Side-chain chemistry at a minibinder interface with a Planctomycetota methyltransferase

A surface that mixes hydrocarbon with charge poses a chemical problem: covering its nonpolar groups releases water favorably, but covering its polar groups is costly unless they find new partners. The site studied here, on a methyltransferase from Planctomycetota, presented such a mixture across helix, strand and loop.

The target sequence, possibly a single domain, was: MESLSVQSVLEVGVGDGRRSLAMLHALTHKGHSTPIHYIAIDEFELGGNALSLRDFHKQLREYPAKAHLVPMAIDAGLDRVVRTYGQVDLILWSAEQPPTPAQHSALARLSKSHTVVFAQENGRWSETLPGLAAGKRAA

The starting minibinder of 66 residues was: MKEEEEEEELKKLKKRLIKLLELIDKFEENYGGSPEAIANLFAIILEIIKNIYKRKKERAEKKKKK

Here is the predicted structure of the unmutated complex.
Amino acid sequence: MESLSVQSVLEVGVGDGRRSLAMLHALTHKGHSTPIHYIAIDEFELGGNALSLRDFHKQLREYPAKAHLVPMAIDAGLDRVVRTYGQVDLILWSAEQPPTPAQHSALARLSKSHTVVFAQENGRWSETLPGLAAGKRAA
Amino acid sequence: MKEEEEEEELKKLKKRLIKLLELIDKFEENYGGSPEAIANLFAIILEIIKNIYKRKKERAEKKKKK
């Protein structure tokens, strides 16, 4: 059953977690009959993030979503998500470095035909098309 | 003509999503990240994404007819 709404989200890089919690509040606000899946890739304290894995997990418990925390480096984390959770509806990339070509390939494998992918670079967001590295010249 | 206008509308929706994401970032940096304000912005984002999904499905169905 394909939904016309966001039911699964991958966030790469969680920072202090405020955006993640606000997003979960919005995702779970209306009460869905199907569980919302939130997947996060961040090394947390192992990568020097002030937000620890334990603290973030406690905060997520306040929302009726299925949280899947992947406390790994990005490449290993993306492999884990592809193999364990499959494809998602929305991808937010806010890690400090933009996706590499190999990471773009992983994002394509994580994407459904309707998946929207946004990546942050130098404080600016832009849409990233999964599996399309070159952009507009593909006509 | 009409397909080009539909494609332009899709681009406008995506640009609006980008602006909302950037506004959320500014709220997190400048105002201490009011959770309610940011959640309201995400509710708008989710509705726009739902609209994008609907438009993509309708465009795919129109292309099958042609």

All structures were computed, and every statement about binding is a prediction drawn from a modeled interface rather than a measurement. The binder's first helix lay mainly against the target strands bearing F118 and W125. Its second ran from the target helix around A22 to the loop around V6. Each candidate introduced substitutions into the incumbent, the best binder up to that point.

In the computational screen, F42→I was predicted to weaken binding greatly and was discarded. In the second helix, F42 had rested against target R19, A22 and M23. The variant could not be placed reliably, so its contacts were unknown, but a smaller, branched side chain may have failed to fill the space of the ring.

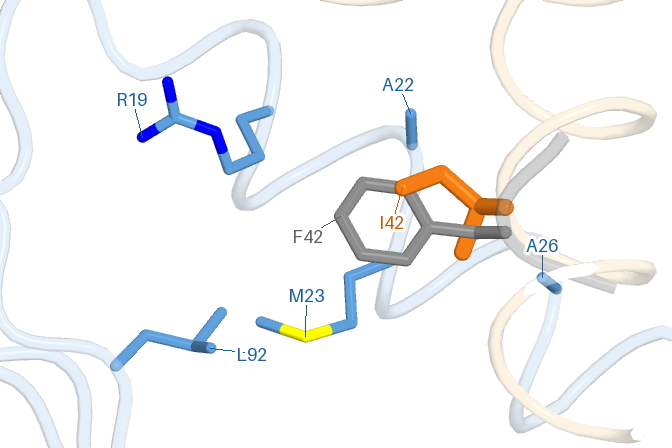
F42→I is shown near target R19, A22 and M23, with the old side chain gray, the new one orange and target residues blue. In every panel, a dashed line is a polar contact in that particular model; the text goes by what most predictions agree on, which may be fewer bonds.

The candidate carrying I18→M underperformed the incumbent in predicted binding and was set aside. From the first helix, I18 had contacted target F118, W125 and S126. Methionine gave no dependable model of the complex. Since it is also nonpolar, shape or flexibility probably mattered here.

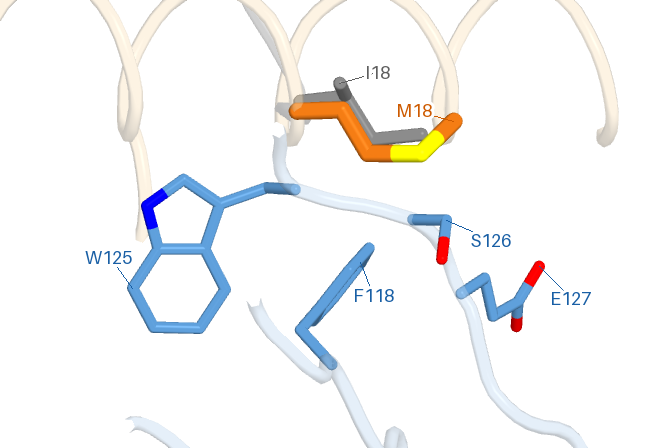
I18→M is shown beside target F118, W125, S126 and E127.

Together, K14→D, I38→F and Y53→I were expected to make the binder hold less tightly, and none was kept. Binder K14 had formed a salt bridge with target E127, I38 had met target A22, and Y53 had lain against target L4, S5, V6 and H114. The new arrangement was uncertain. Repulsion between aspartate and E127 was plausible, but could not be separated from the other changes.

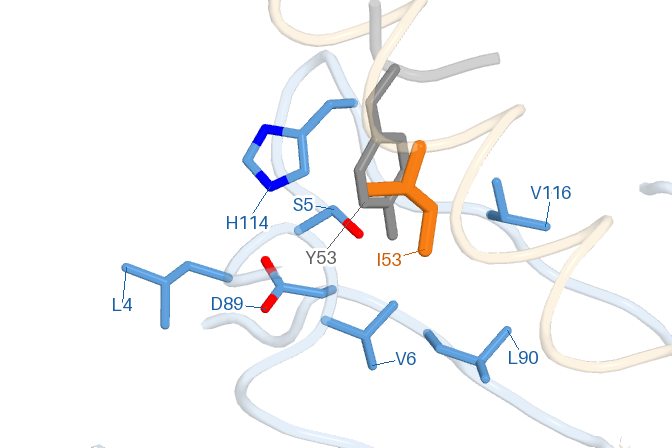
Y53→I is shown among target L4, S5, V6, D89 and H114.

Against the incumbent, Y53→F likely won on predicted binding and was carried forward. Removing the hydroxyl cost a hydrogen bond to the backbone of target D89, yet the ring kept its neighbors and added packing against target D89 and V116. Binder I49 also reached V116. The hydrogen bond may not have repaid the cost of stripping water from the hydroxyl.

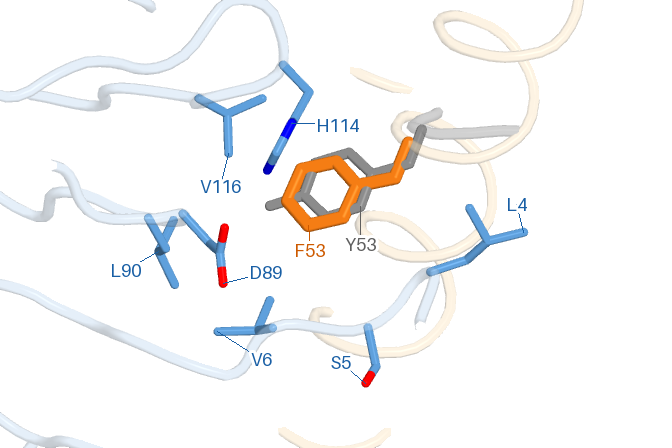
Y53→F is shown with target V6, D89, H114 and V116.

K14→I in the binder strengthened modeled binding and was retained. Isoleucine gave up the salt bridge to target E127 but still lay against that residue, and it also reached target F118. Nonpolar contact was apparently worth more at this first-helix position than an ion pair competing with water.

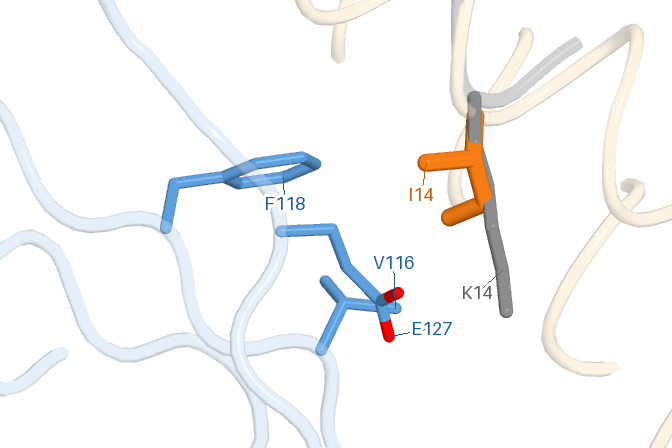
K14→I is shown near target V116, F118 and E127.

The screen predicted that L17→A would strengthen binding, and it joined F53 and I14 in the incumbent. Alanine touched target F118, as leucine had. Elsewhere, binder A39, F53 and K57 gained contact with target A22, V116 and H114, respectively, while binder I14 lost target F118 and binder F53 lost target L4. These scattered changes suggested that a smaller side chain let the helices settle differently.

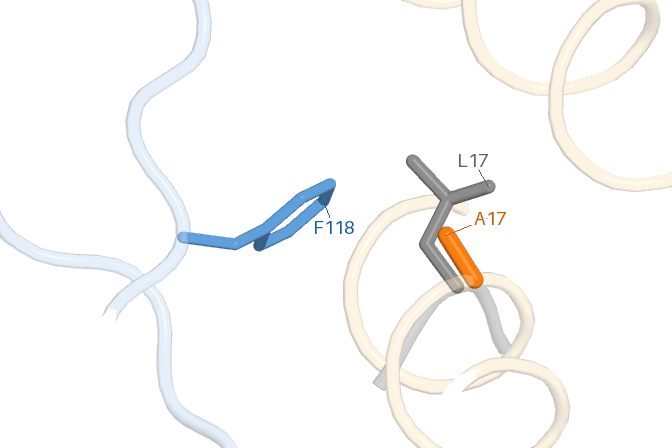
L17→A is shown against target F118.

A candidate bearing D25→V, G33→D and L46→Q fell short of the incumbent in computed binding and was dropped. Binder D25 had made a salt bridge to target R19 and hydrogen bonds to target Q120 and W125, all of which valine merely grazed. Binder L46 had covered target V6, A26 and L27, whereas glutamine kept only L27. New salt bridges, from binder loop residue D33 to target R18 and from binder E28 to target R19, seemingly did not offset the combined losses.

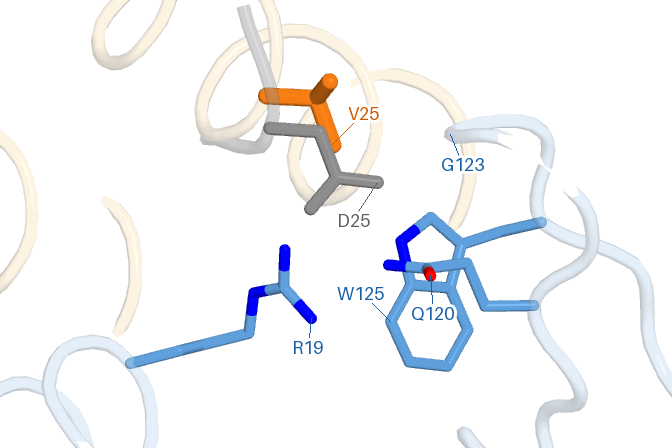
D25→V is shown with target R19, Q120, G123 and W125.

Put simply, A17→D was predicted to make the binder hold far less tightly, so alanine stayed. Its methyl group had faced target F118, and no trustworthy placement emerged for the aspartate variant. Both leucine and alanine had been accommodated here, which pointed to the cost of burying a carboxylate against an aromatic ring.

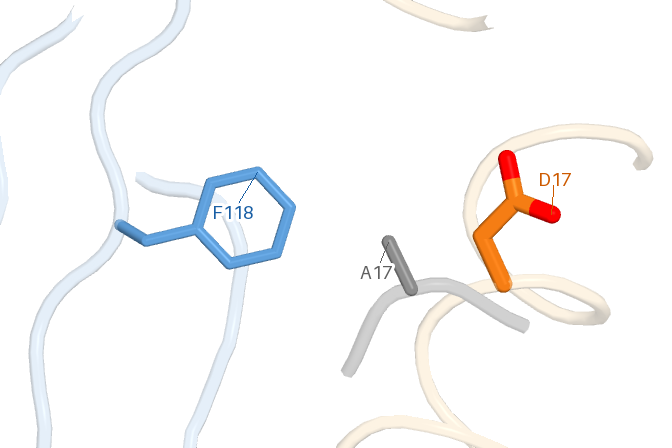
A17→D is shown beside target F118.

Compared with the incumbent, A43→T likely tied on predicted binding and was not adopted. In the second helix, alanine had only brushed target A26, and threonine made similarly glancing contact with target A26 and H29. The position appeared peripheral.

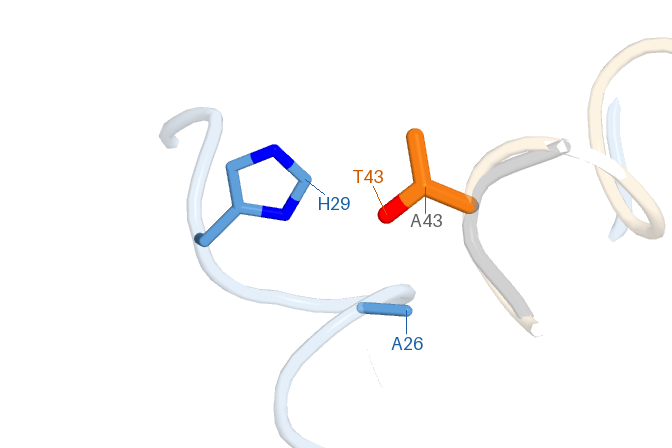
A43→T is shown near target A26 and H29.

I14→R in the binder weakened modeled binding, and isoleucine remained. Both residues lay against target E127, and arginine restored a salt bridge to it. However, binder F53 traded target V116 for L4, binder K56 lost a hydrogen bond to the backbone of target T115, and binder K57 left target H114. As with lysine, pairing charges here seemed less useful than supplying a compact nonpolar group.

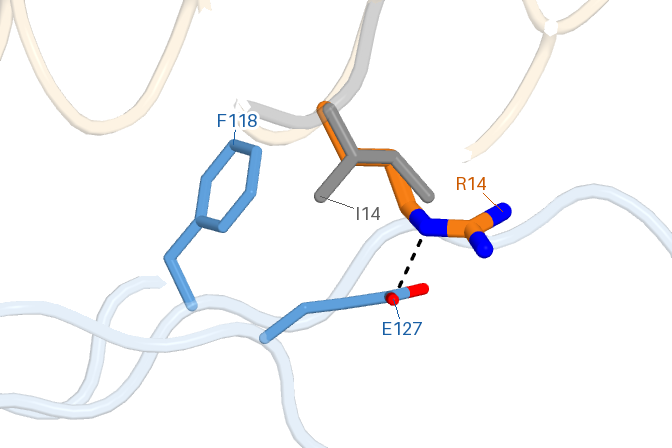
I14→R is shown with target F118 and E127.

In the screen, K57→N was predicted to leave binding about unchanged, and lysine was kept. Near the end of the second helix, K57 had touched target L4 and H114. Asparagine retained only L4, which binder F53 also regained, so the lost contact was either minor or compensated.

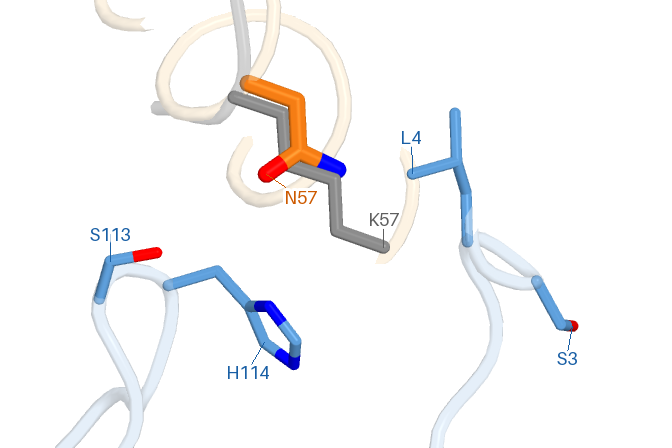
K57→N is shown near target S3, L4, S113 and H114.

The binder carrying D25→T, E28→Y and K56→S fell far below the incumbent in predicted binding and was rejected. Threonine kept the hydrogen bond to target W125 but lost the links to target R19 and Q120. Serine stayed against target H114 but lacked lysine's salt bridge to target E127 and its bond to the T115 backbone. Tyrosine added packing on target R18 and R19. The lost polar interactions may have dominated, though no substitution was tested alone.

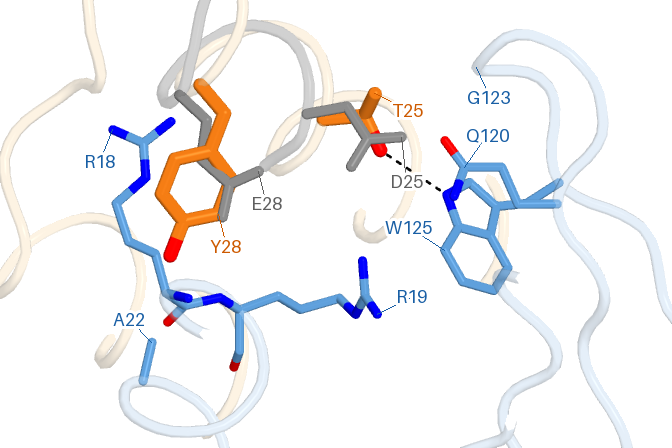
D25→T and E28→Y are shown with target R18, R19, Q120 and W125.

In combination, I18→D, F53→G and K54→E were expected to loosen the binder's hold greatly, and the incumbent stood. Aspartate gained a hydrogen bond to the backbone of target E127 but put a charge against target F118 and W125, where isoleucine had been. Glycine surrendered nearly all the ring's packing and may also have destabilized the helix. Position 54 touched target L4 before and after. Either of the first two changes could have accounted for much of the loss.

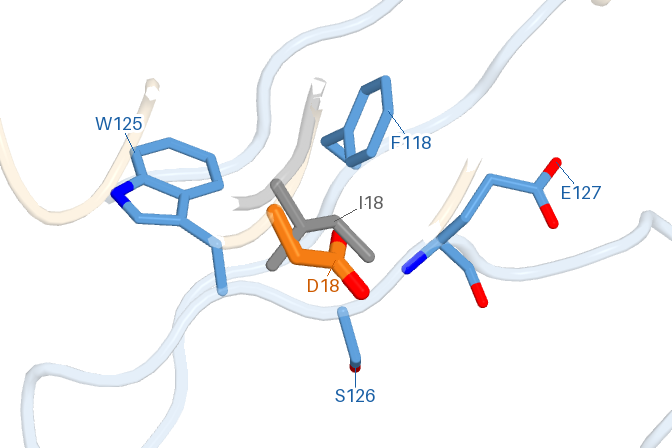
I18→D is shown against target F118, W125, S126 and E127.

Against the incumbent, F53→V likely lost on predicted binding and was not kept. Valine still reached target S5 and H114 but no longer V6, D89 or V116. This isolated change suggested that position 53 needed the reach of a ring as well as nonpolar character.

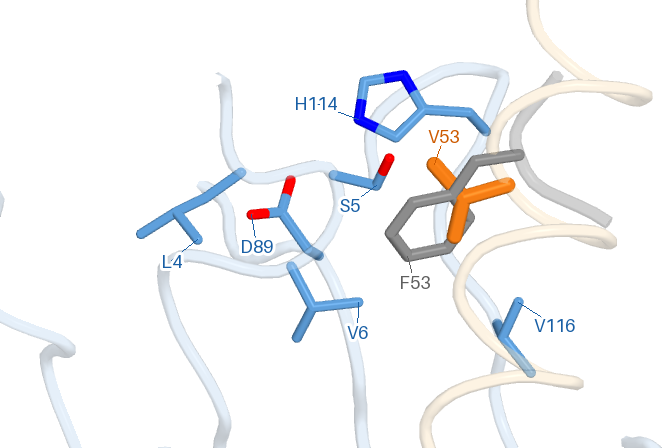
F53→V is shown among target S5, V6, D89, H114 and V116.

E28→L, P35→I and L46→F in the binder strengthened modeled binding, and all were carried forward. Leucine replaced a hydrogen bond to the backbone of target R19 with packing along target R18 and R19, while its own backbone bonded to R18. Isoleucine settled onto target A22, which proline had scarcely reached. Phenylalanine kept target V6, A26 and L27 and added M23. Broader coverage of the target helix was a reasonable explanation, but the credit belonged to the set.

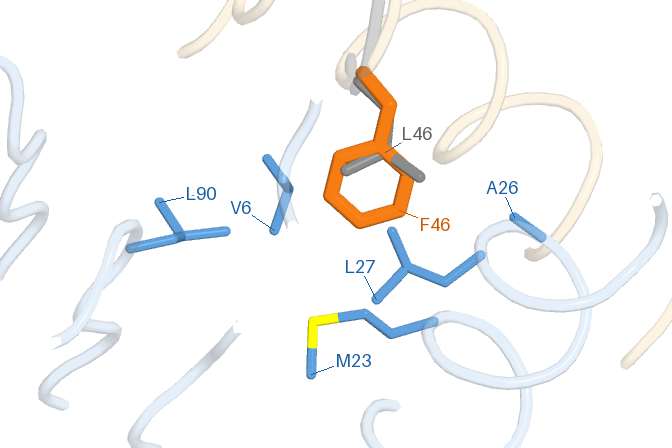
L46→F is shown with target V6, M23, A26, L27 and L90.

The screen predicted that K2→S, A37→S and I49→L would strengthen binding, and this candidate became the incumbent. Positions 2 and 37 had no persistent contact with the target before or after. Leucine preserved packing on target V6 and L90 and added V116, while binder I35 gained target H25. A better fit at position 49 was plausible, although indirect effects of the serines could not be excluded.

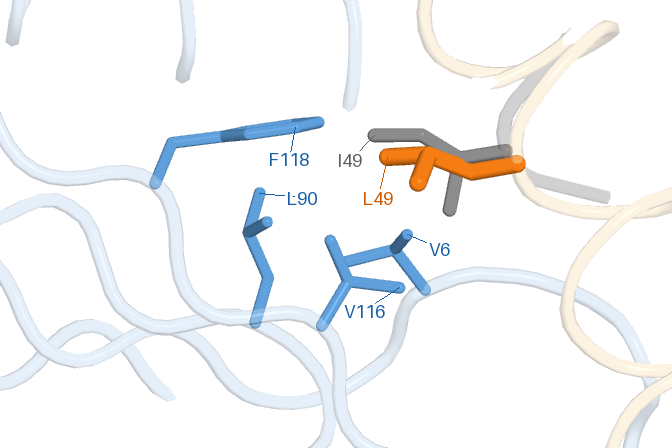
I49→L is shown near target V6, L90, V116 and F118.

The candidate with F42→D underperformed the incumbent by a wide margin in computed binding and was discarded. Aspartate lost the ring's contacts with target R19, A22 and M23 and touched only A26, and neighboring binder residues A39 and F46 also lost packing. It formed no salt bridge with R19. Taken with the isoleucine result, this implied a preference for a large, flat, nonpolar side chain.

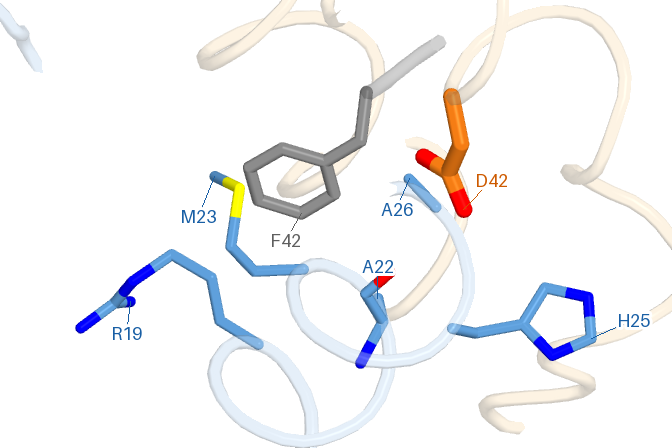
F42→D is shown beside target R19, A22, M23 and A26.

K57→I was expected to leave the binder holding about as tightly as before, and it was not taken up. Isoleucine kept contact with target H114 but lost target L4 and a hydrogen bond to the backbone of target S3. As with asparagine, the lost contacts appeared to count for little.

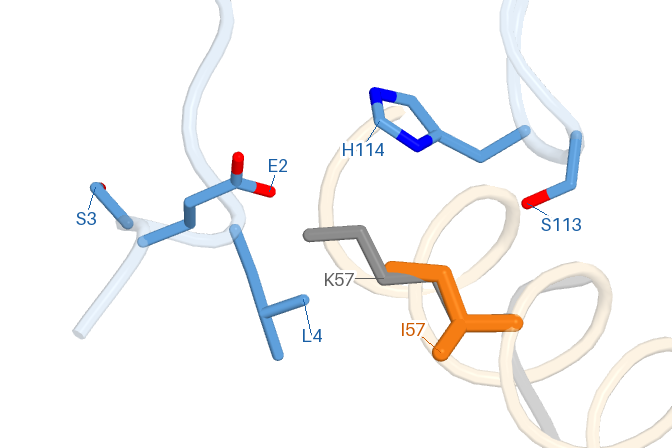
K57→I is shown near target S3, L4 and H114.

The best design overall carried K2→S, K14→I, L17→A, E28→L, P35→I, A37→S, L46→F, I49→L and Y53→F. Its interface was modeled with confidence, and it was predicted to bind far better than the starting binder.

Its sequence was: MSEEEEEEELKKLIKRAIKLLELIDKFLENYGGSIESIANLFAIIFEILKNIFKRKKERAEKKKKK

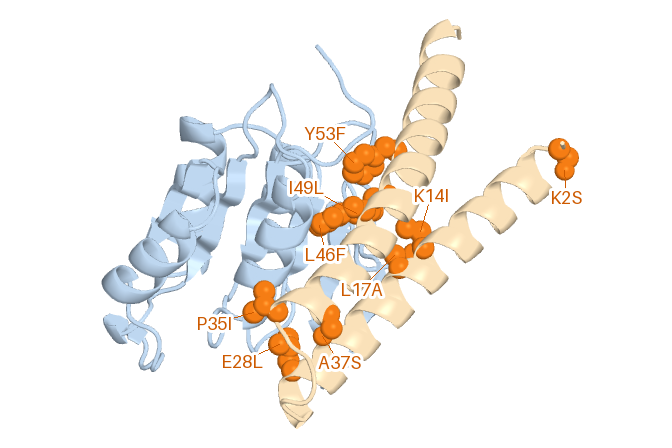
The final complex is shown with the target pale blue, the binder pale orange and the side chains that differ from the start as orange spheres.

Overall, the predictions favored a broad nonpolar face across both binder helices. On the first, I14, a small A17 and I18 suited the surface around target F118 and W125, alongside the untested L21. On the second, the evidence was clearest for phenylalanine at position 42, against the target helix, and at position 53, between target V6, H114 and V116. Nonpolar L28, I35, F46 and L49 extended the binder's face, although each was favored only within a group. Binder D25 supplied polar links to target R19, Q120 and W125 and seemed worth preserving, but was never changed alone. Binder positions 43 and 57 tolerated the substitutions tried.

The predictions disfavored carboxylates within the nonpolar face, at binder positions 17 and 42 and possibly 18. They also disfavored smaller replacements for the rings at 42 and 53, methionine at 18, and a basic residue at 14, even when it formed a salt bridge.